Substitutions in a nanobody against a Stenotrophomonas fimbrial-type protein

The target is a fimbrial-type adhesion domain-containing protein from Stenotrophomonas.

Target sequence, possibly a single domain: MTVTCLVPVRFAFMGIDNTGDSASVATRYGLGLSPDAEKIGGAVISFKDPSSDGSPVHYTRSEDGGQQWEPSGNEGSTWLGKVSINGFSTAPGVVTGPDPIASLQVDLEVRTYVQPTNALTIDDNVPIHGSATVDLIYL

Starting nanobody, numbered sequentially along the chain: EVQLVESGGGLVQAGGSLRLSCAASGSIISIAIVGWYRQAPGKQRVVVASIYFNGRIYYSNSVKGRFTISRDNAKNTVYLQMNSLKPEDTAVYYCWLLTSDDREYWGQGTQVTVSS

Co-folded model of the target and the binder:
């Protein structure tokens, strides 16, 4: 995933679950429902290896809509939140929020967690289908 | 601790309208996902509509175009305007809220009955 701006700007990301809260863990991204309206599982979407113009950048997270910020992530990774926003700083450990940057390159990783078959009422194959939007928020 | 209190349910004829309200304790609606679920007799509780703290909205296909979710952050209240009601909309309607600490909160439910 790549973001390019004409001038440096502060921004953050939030995820939107387009499956209407079908995740078995509510803060994950849904995978749909069984025919009996059972939650199939959930996905975690993570950022990996963020950079700006070839230089590493660091994660910062707000759980209150951008009022307060904390360093986030470990070993170059953090999750895309549905009730939090994730931005980027040029230095680690900052609490002042995202720094203005003109470019971002970052990988997205999707990990899916499916409920065990003994937790579901299934007689046939159940489709797994998720849908999420990555929403960019200017700060 | 968040408490959710629904109001506005009742009996209405098909084609009618109702407005549900959900008042939350504390100023939490502005930083949470809030929404409405419903449970018809003998069925699972399913999502009707939700609104993200940044204003993004989800509607289930069965209510899209007929129902409108909105919020008033100053009153810490979320609303569901239900128009063109059908007998299939008969259910207990629940207010729902999700916080960043993976906590879900539910109201007590309010009955909506649509007569033909």
């Amino acid at each position: 995933m790549t973001v390019t701006c004409l001038v440096p700007v502060r921004f953050a990301f939030m995820g939107i679950d387009n499956t209407g809260d079908s995740a078995s863990v509510a803060t994950r991204y849904g995978l749909g429902l069984s025919p009996d309206a059972e939650k199939i599982g959930g996905a975690v979407i993570s950022f990996k290896d963020p950079s700006s113009d070839g230089s590493p950048v660091h994660y910062t997270r707000s759980e209150d809509g951008g009022q307060q910020w904390e360093p986030s992530g470990n070993e170059g990774s953090t999750w895309l939140g549905k009730v939090s926003i994730n931005g980027f700083s040029t230095a680690p450990g900052v609490v002042t929020g995202p720094d203005p940057i003109a470019s971002l390159q970052v990988d997205l990783e999707v990990r899916t967690y499916v409920q065990p078959t003994n937790a579901l009422t299934i007689d046939d194959n159940v489709p797994i289908h998720g849908s999420a939007t990555v929403d960019l928020i200017y700060l | 601790e968040v408490q959710l209190v629904e109001s506005g349910g009742g009996l209405v004829q098909a084609g009618g309208s109702l407005r549900l309200s959900c008042a939350a304790s504390g100023s939490i609606i502005s930083i949470a996902i809030v929404g409405w679920y419903r449970q018809a007799p003998g069925k699972q509780r399913v999502v009707v509509a939700s609104i993200y703290f940044n204003g993004r909205i989800y509607y289930s296909n069965s209510v899209k175009g007929r129902f409108t979710i909105s919020r008033d952050n100053a009153k810490n209240t979320v609303y569901l305007q239900m128009n063109s009601l059908k007998p299939e909309d008969t259910a207990v309607y629940y207010c729902w809220l999700l916080t960043s600490d993976d906590r879900e909160y539910w109201g007590q439910g309010t009955q909506v009955t649509v007569s033909s």

All structures and changes in binding described here come from prediction, not measurement.

1. What does S50H do in the nanobody's CDR2? It gives a higher predicted affinity. Serine makes no steady contact, whereas the larger histidine just reaches the target's loop residues G20 and D21, perhaps filling spare room. In the binder, V47 also switches from target G20 to D21, and W96 loses D21. This variant becomes the incumbent.

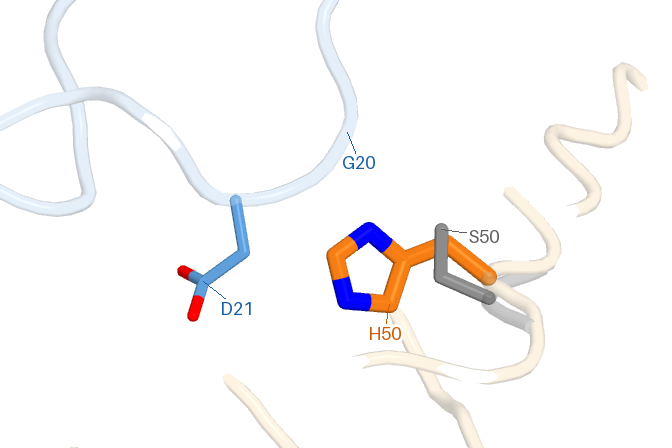
S50H beside target G20 and D21, with the old side chain gray, the new one orange and target residues blue. In every panel, a dashed line is a polar contact in that particular model; the description keeps to bonds found in a majority of the models.

2. How does the incumbent respond to R56K/L98I, in CDR2 and CDR3? Predicted affinity is much lower, so neither is kept. Like arginine, lysine lies against target I16 and forms a salt bridge with D135. Isoleucine keeps target A26 but loses T27, while binder F53 gains target I137. These small shifts hardly explain the drop, and neither substitution can be singled out.

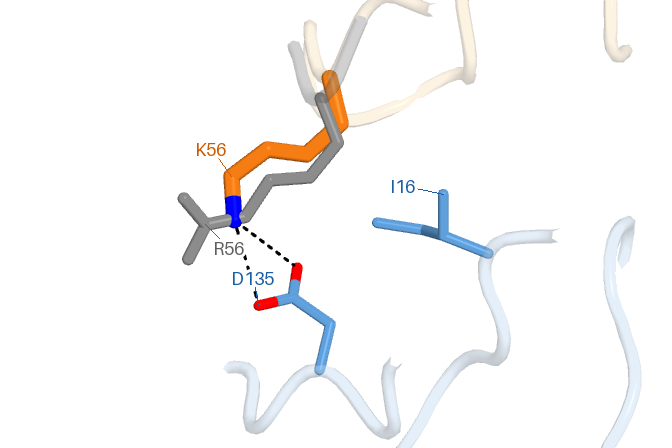
R56K with target I16 and D135.

3. What happens with A32V in CDR1? The variant has a much lower predicted affinity and is dropped. Alanine only grazes target V83, and with valine the complex cannot be modelled reliably. The branched side chain may crowd this spot or disturb the binder's own loop.

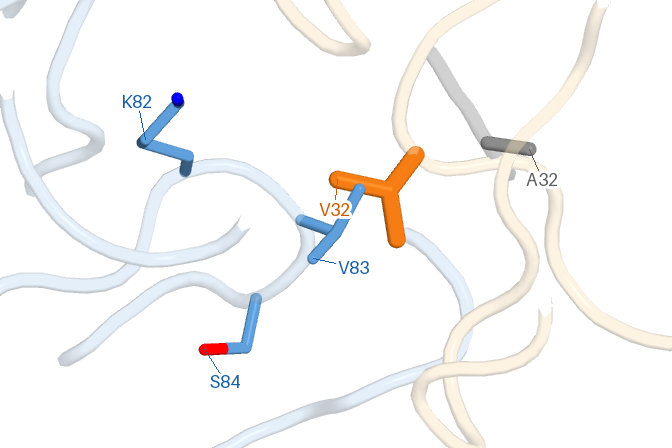
A32V laid onto the earlier design's pose, with target K82, V83 and S84.

4. What comes of Y58F/L98I, in CDR2 and CDR3? Predicted affinity is lower, and the incumbent stays. Phenylalanine lacks tyrosine's hydroxyl but covers the same target loop, N18, T19 and G20. Where leucine rests on target A26 and T27, isoleucine only brushes them and V83. Both variants containing L98I lose ground, but it is never tested alone.

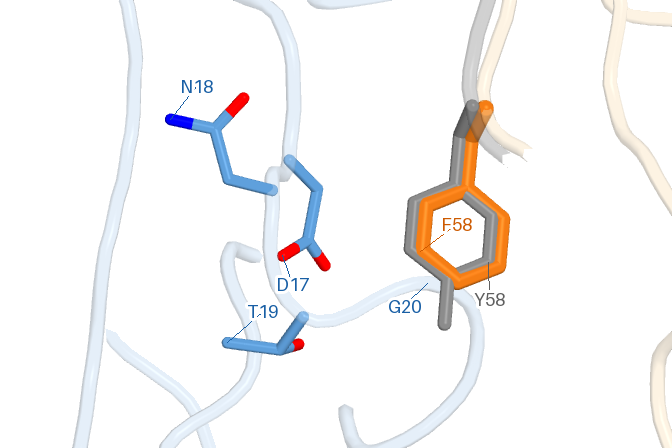
Y58F with target D17, N18, T19 and G20.

5. How does I31N fare in CDR1? It leaves predicted affinity lower and is set aside. Both side chains sit against the target's loop residue D64, so the contacts give no clear reason. Possibly nonpolar bulk fits better here than an amide, which costs more to remove from water.

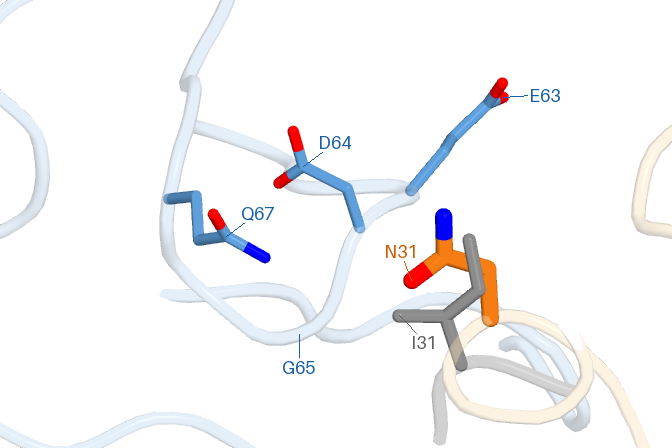
I31N with target E63, D64, G65 and Q67.

6. What follows from L98G/D102Y, both in CDR3? Predicted affinity is far lower, and both are discarded. In the incumbent, L98 lies against target A26 and T27, and D102 hydrogen-bonds to T27. The variant has no trustworthy placement. Removing leucine's side chain or replacing a small acid with a large ring could each be responsible.

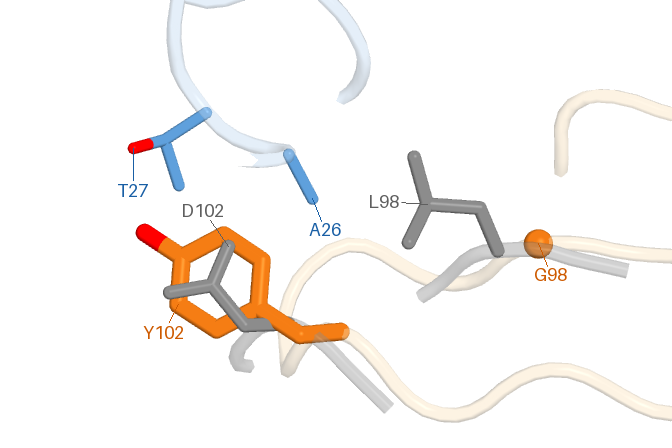
L98G/D102Y with target A26 and T27.

7. What is the effect of R56N in CDR2? Predicted affinity comes out lower, so arginine stays. Asparagine still meets target I16, but a neutral hydrogen bond replaces the salt bridge to D135. Charge probably helps here, although the lysine variant suggests that a salt bridge is no guarantee.

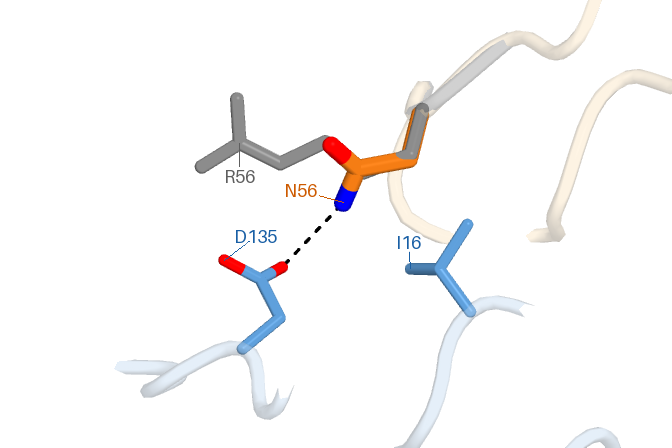
R56N with target I16 and D135.

8. Where does Y52T/L98M, in CDR2 and CDR3, leave the design? Its predicted affinity is much lower, and it is not adopted. Y52 lies across the target's strand residues M14 and I16 and hydrogen-bonds to the backbone of D17. Threonine is probably too short to do both, but the variant's binding position is uncertain, and the flexible methionine replacing leucine beside target A26 and T27 may contribute.

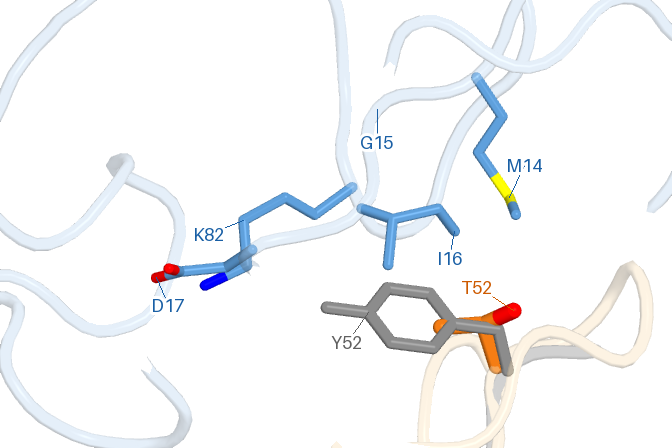
Y52T laid onto the earlier design's pose, with target M14, G15, I16, D17 and K82.

9. What about Y52V/D102V, in the same two loops? Again predicted affinity is far lower, and the incumbent stands. Valine's side chain can reproduce neither Y52's hydrogen bond to the target's D17 backbone nor D102's to T27. With no dependable model of the complex, their shares of the loss remain unknown.

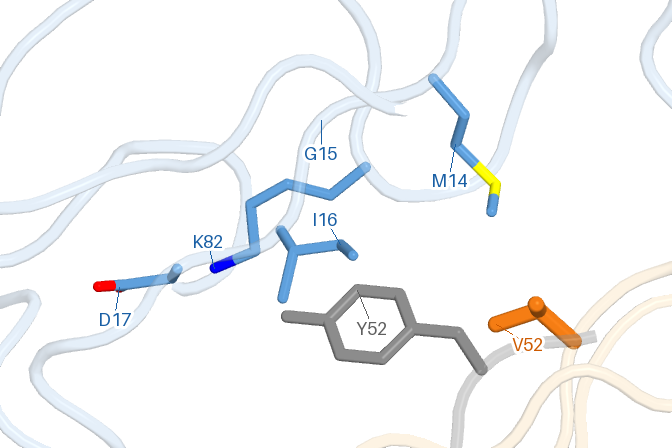
Y52V with target M14, G15, I16, D17 and K82.

10. What does I33L/S100G bring to CDR1 and CDR3? Predicted affinity is higher, and the pair joins S50H in the new incumbent. Leucine keeps isoleucine's contact with target K82 but gives up V83. Glycine loses serine's hydrogen bond to target E63, only skimming E63, V83 and S84. Binder F53 gains target I137, while L98 leaves A26 and T27. These contacts do not readily explain the gain. Glycine may let CDR3 settle more comfortably, but neither substitution can be credited alone.

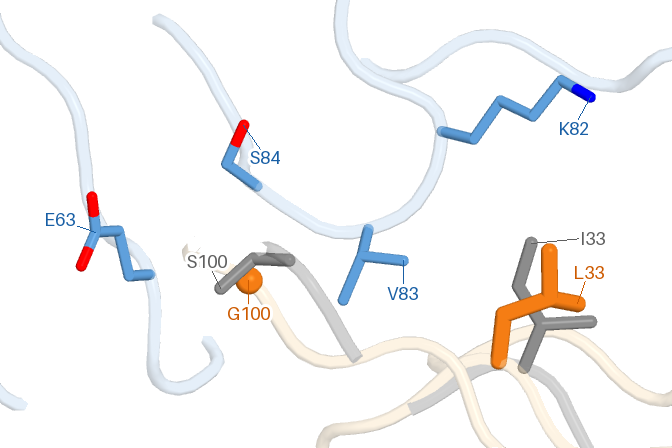
I33L/S100G with target E63, K82, V83 and S84.

11. How does A32V behave in this new background? Predicted affinity is once more much lower, so alanine is retained. Its light touch on target V83 again gives way to a complex that cannot be placed with confidence. The repeat suggests that this position has little room, however minor its contact looks.

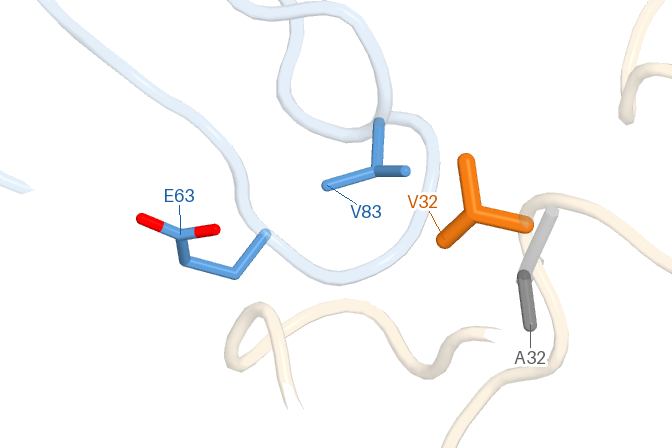
A32V with target E63 and V83.

12. What does I31L change in CDR1? Predicted affinity is essentially unchanged, and the incumbent keeps isoleucine. Leucine rests against target D64 just as its isomer does. Taken with I31N, this suggests that nonpolar character matters more here than exact branching.

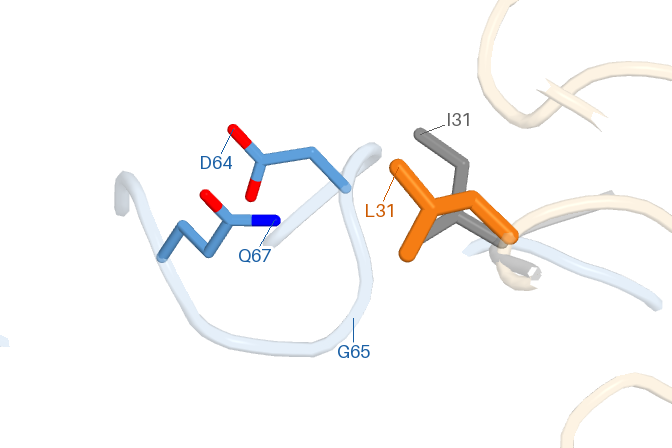
I31L with target D64, G65 and Q67.

13. How does CDR3 respond to T99P? The result is a lower predicted affinity, and threonine stays. Threonine lightly touches target V83, and proline adds a faint contact with E63. Binder D101 gains hydrogen bonds to target W79 and S84, and V47 regains G20. However, binder L33, D102 and E104 lose target K82, T27 and A26, respectively. Proline's rigid backbone may reshape the loop at a cost the new bonds do not repay.

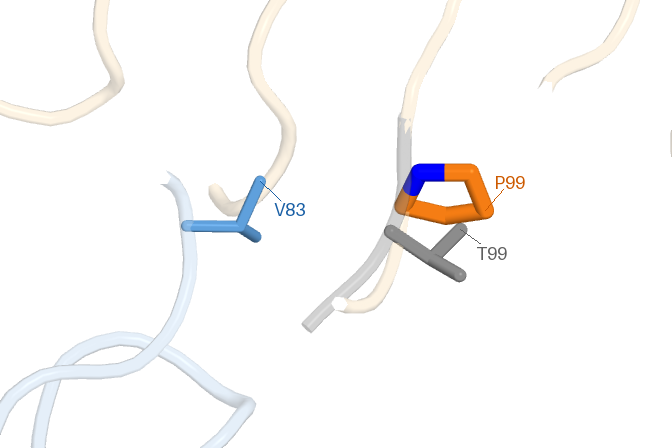
T99P with target V83.

14. What does Y52L do in CDR2? Predicted affinity is far lower, and the variant is rejected. Leucine is nonpolar, but lacks tyrosine's broad ring for target M14 and I16 and its hydroxyl for the D17 backbone. No reliable binding position emerges. This single substitution shows that replacing Y52 can be enough to cause a large predicted loss.

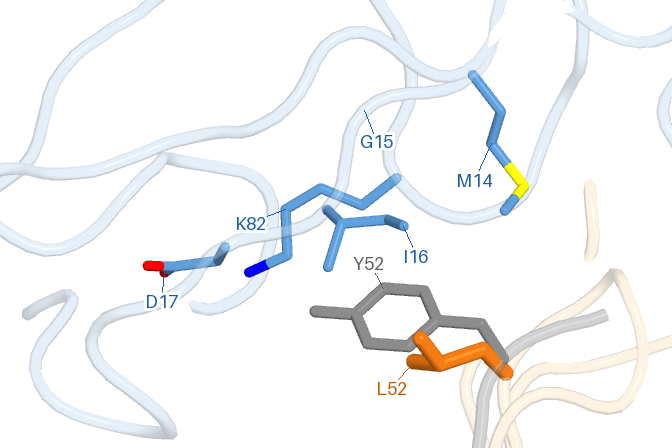
Y52L with target M14, G15, I16, D17 and K82.

15. What results from A32K/F53I, in CDR1 and CDR2? The pair gives a much lower predicted affinity and is not carried forward. F53 spans target M14, G65, I85 and I137, a mostly nonpolar patch that isoleucine may cover less well. Lysine puts length and charge where alanine just reaches target V83. The modelled complex is unreliable, and either substitution could be the cause.

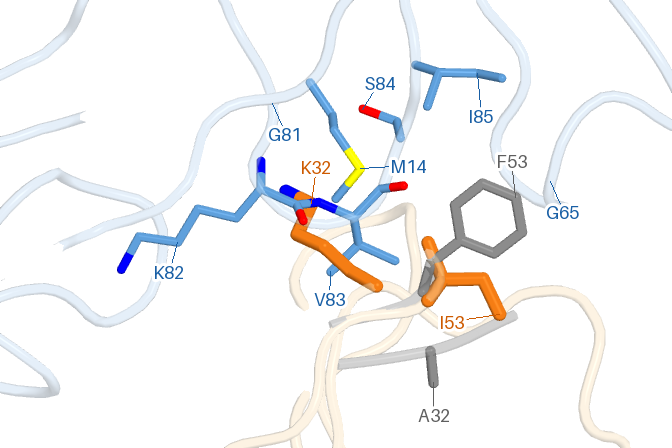
A32K/F53I laid onto the earlier design's pose, with target M14, G65, G81, K82, V83, S84 and I85.

The best design is variant 10, carrying I33L/S50H/S100G. Its predicted affinity is much higher than the starting nanobody's, and its interface is modelled with confidence.

Final sequence: EVQLVESGGGLVQAGGSLRLSCAASGSIISIALVGWYRQAPGKQRVVVAHIYFNGRIYYSNSVKGRFTISRDNAKNTVYLQMNSLKPEDTAVYYCWLLTGDDREYWGQGTQVTVSS

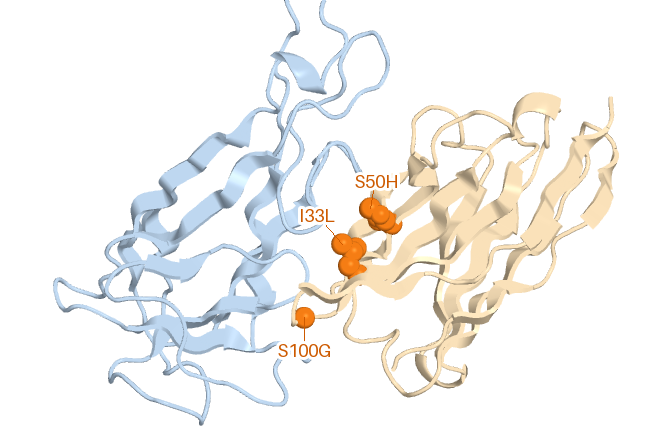
The final complex, with the target pale blue, the binder pale orange and side chains that differ from the start as orange spheres.

Against this target, the predictions favor an interface centred on CDR2. Tyrosine at binder position 52 covers target M14 and I16 while bonding to the D17 backbone, and arginine at 56 pairs with D135. Binder F53 covers the neighbouring nonpolar patch and Y58 the target's N18 to G20 loop, though neither is varied alone. Binder Y37 and N54 add hydrogen bonds to target D21 and D135, but their importance is untested.

Around this core, the predictions favor histidine at 50, isoleucine or leucine at 31, a small alanine at 32, and leucine at 33 together with glycine at 100. L98 and D102 are worth keeping, on the weaker evidence of paired substitutions. The changes to avoid are smaller, non-aromatic side chains at 52, extra bulk at 32, asparagine at 31 or 56, and proline at 99.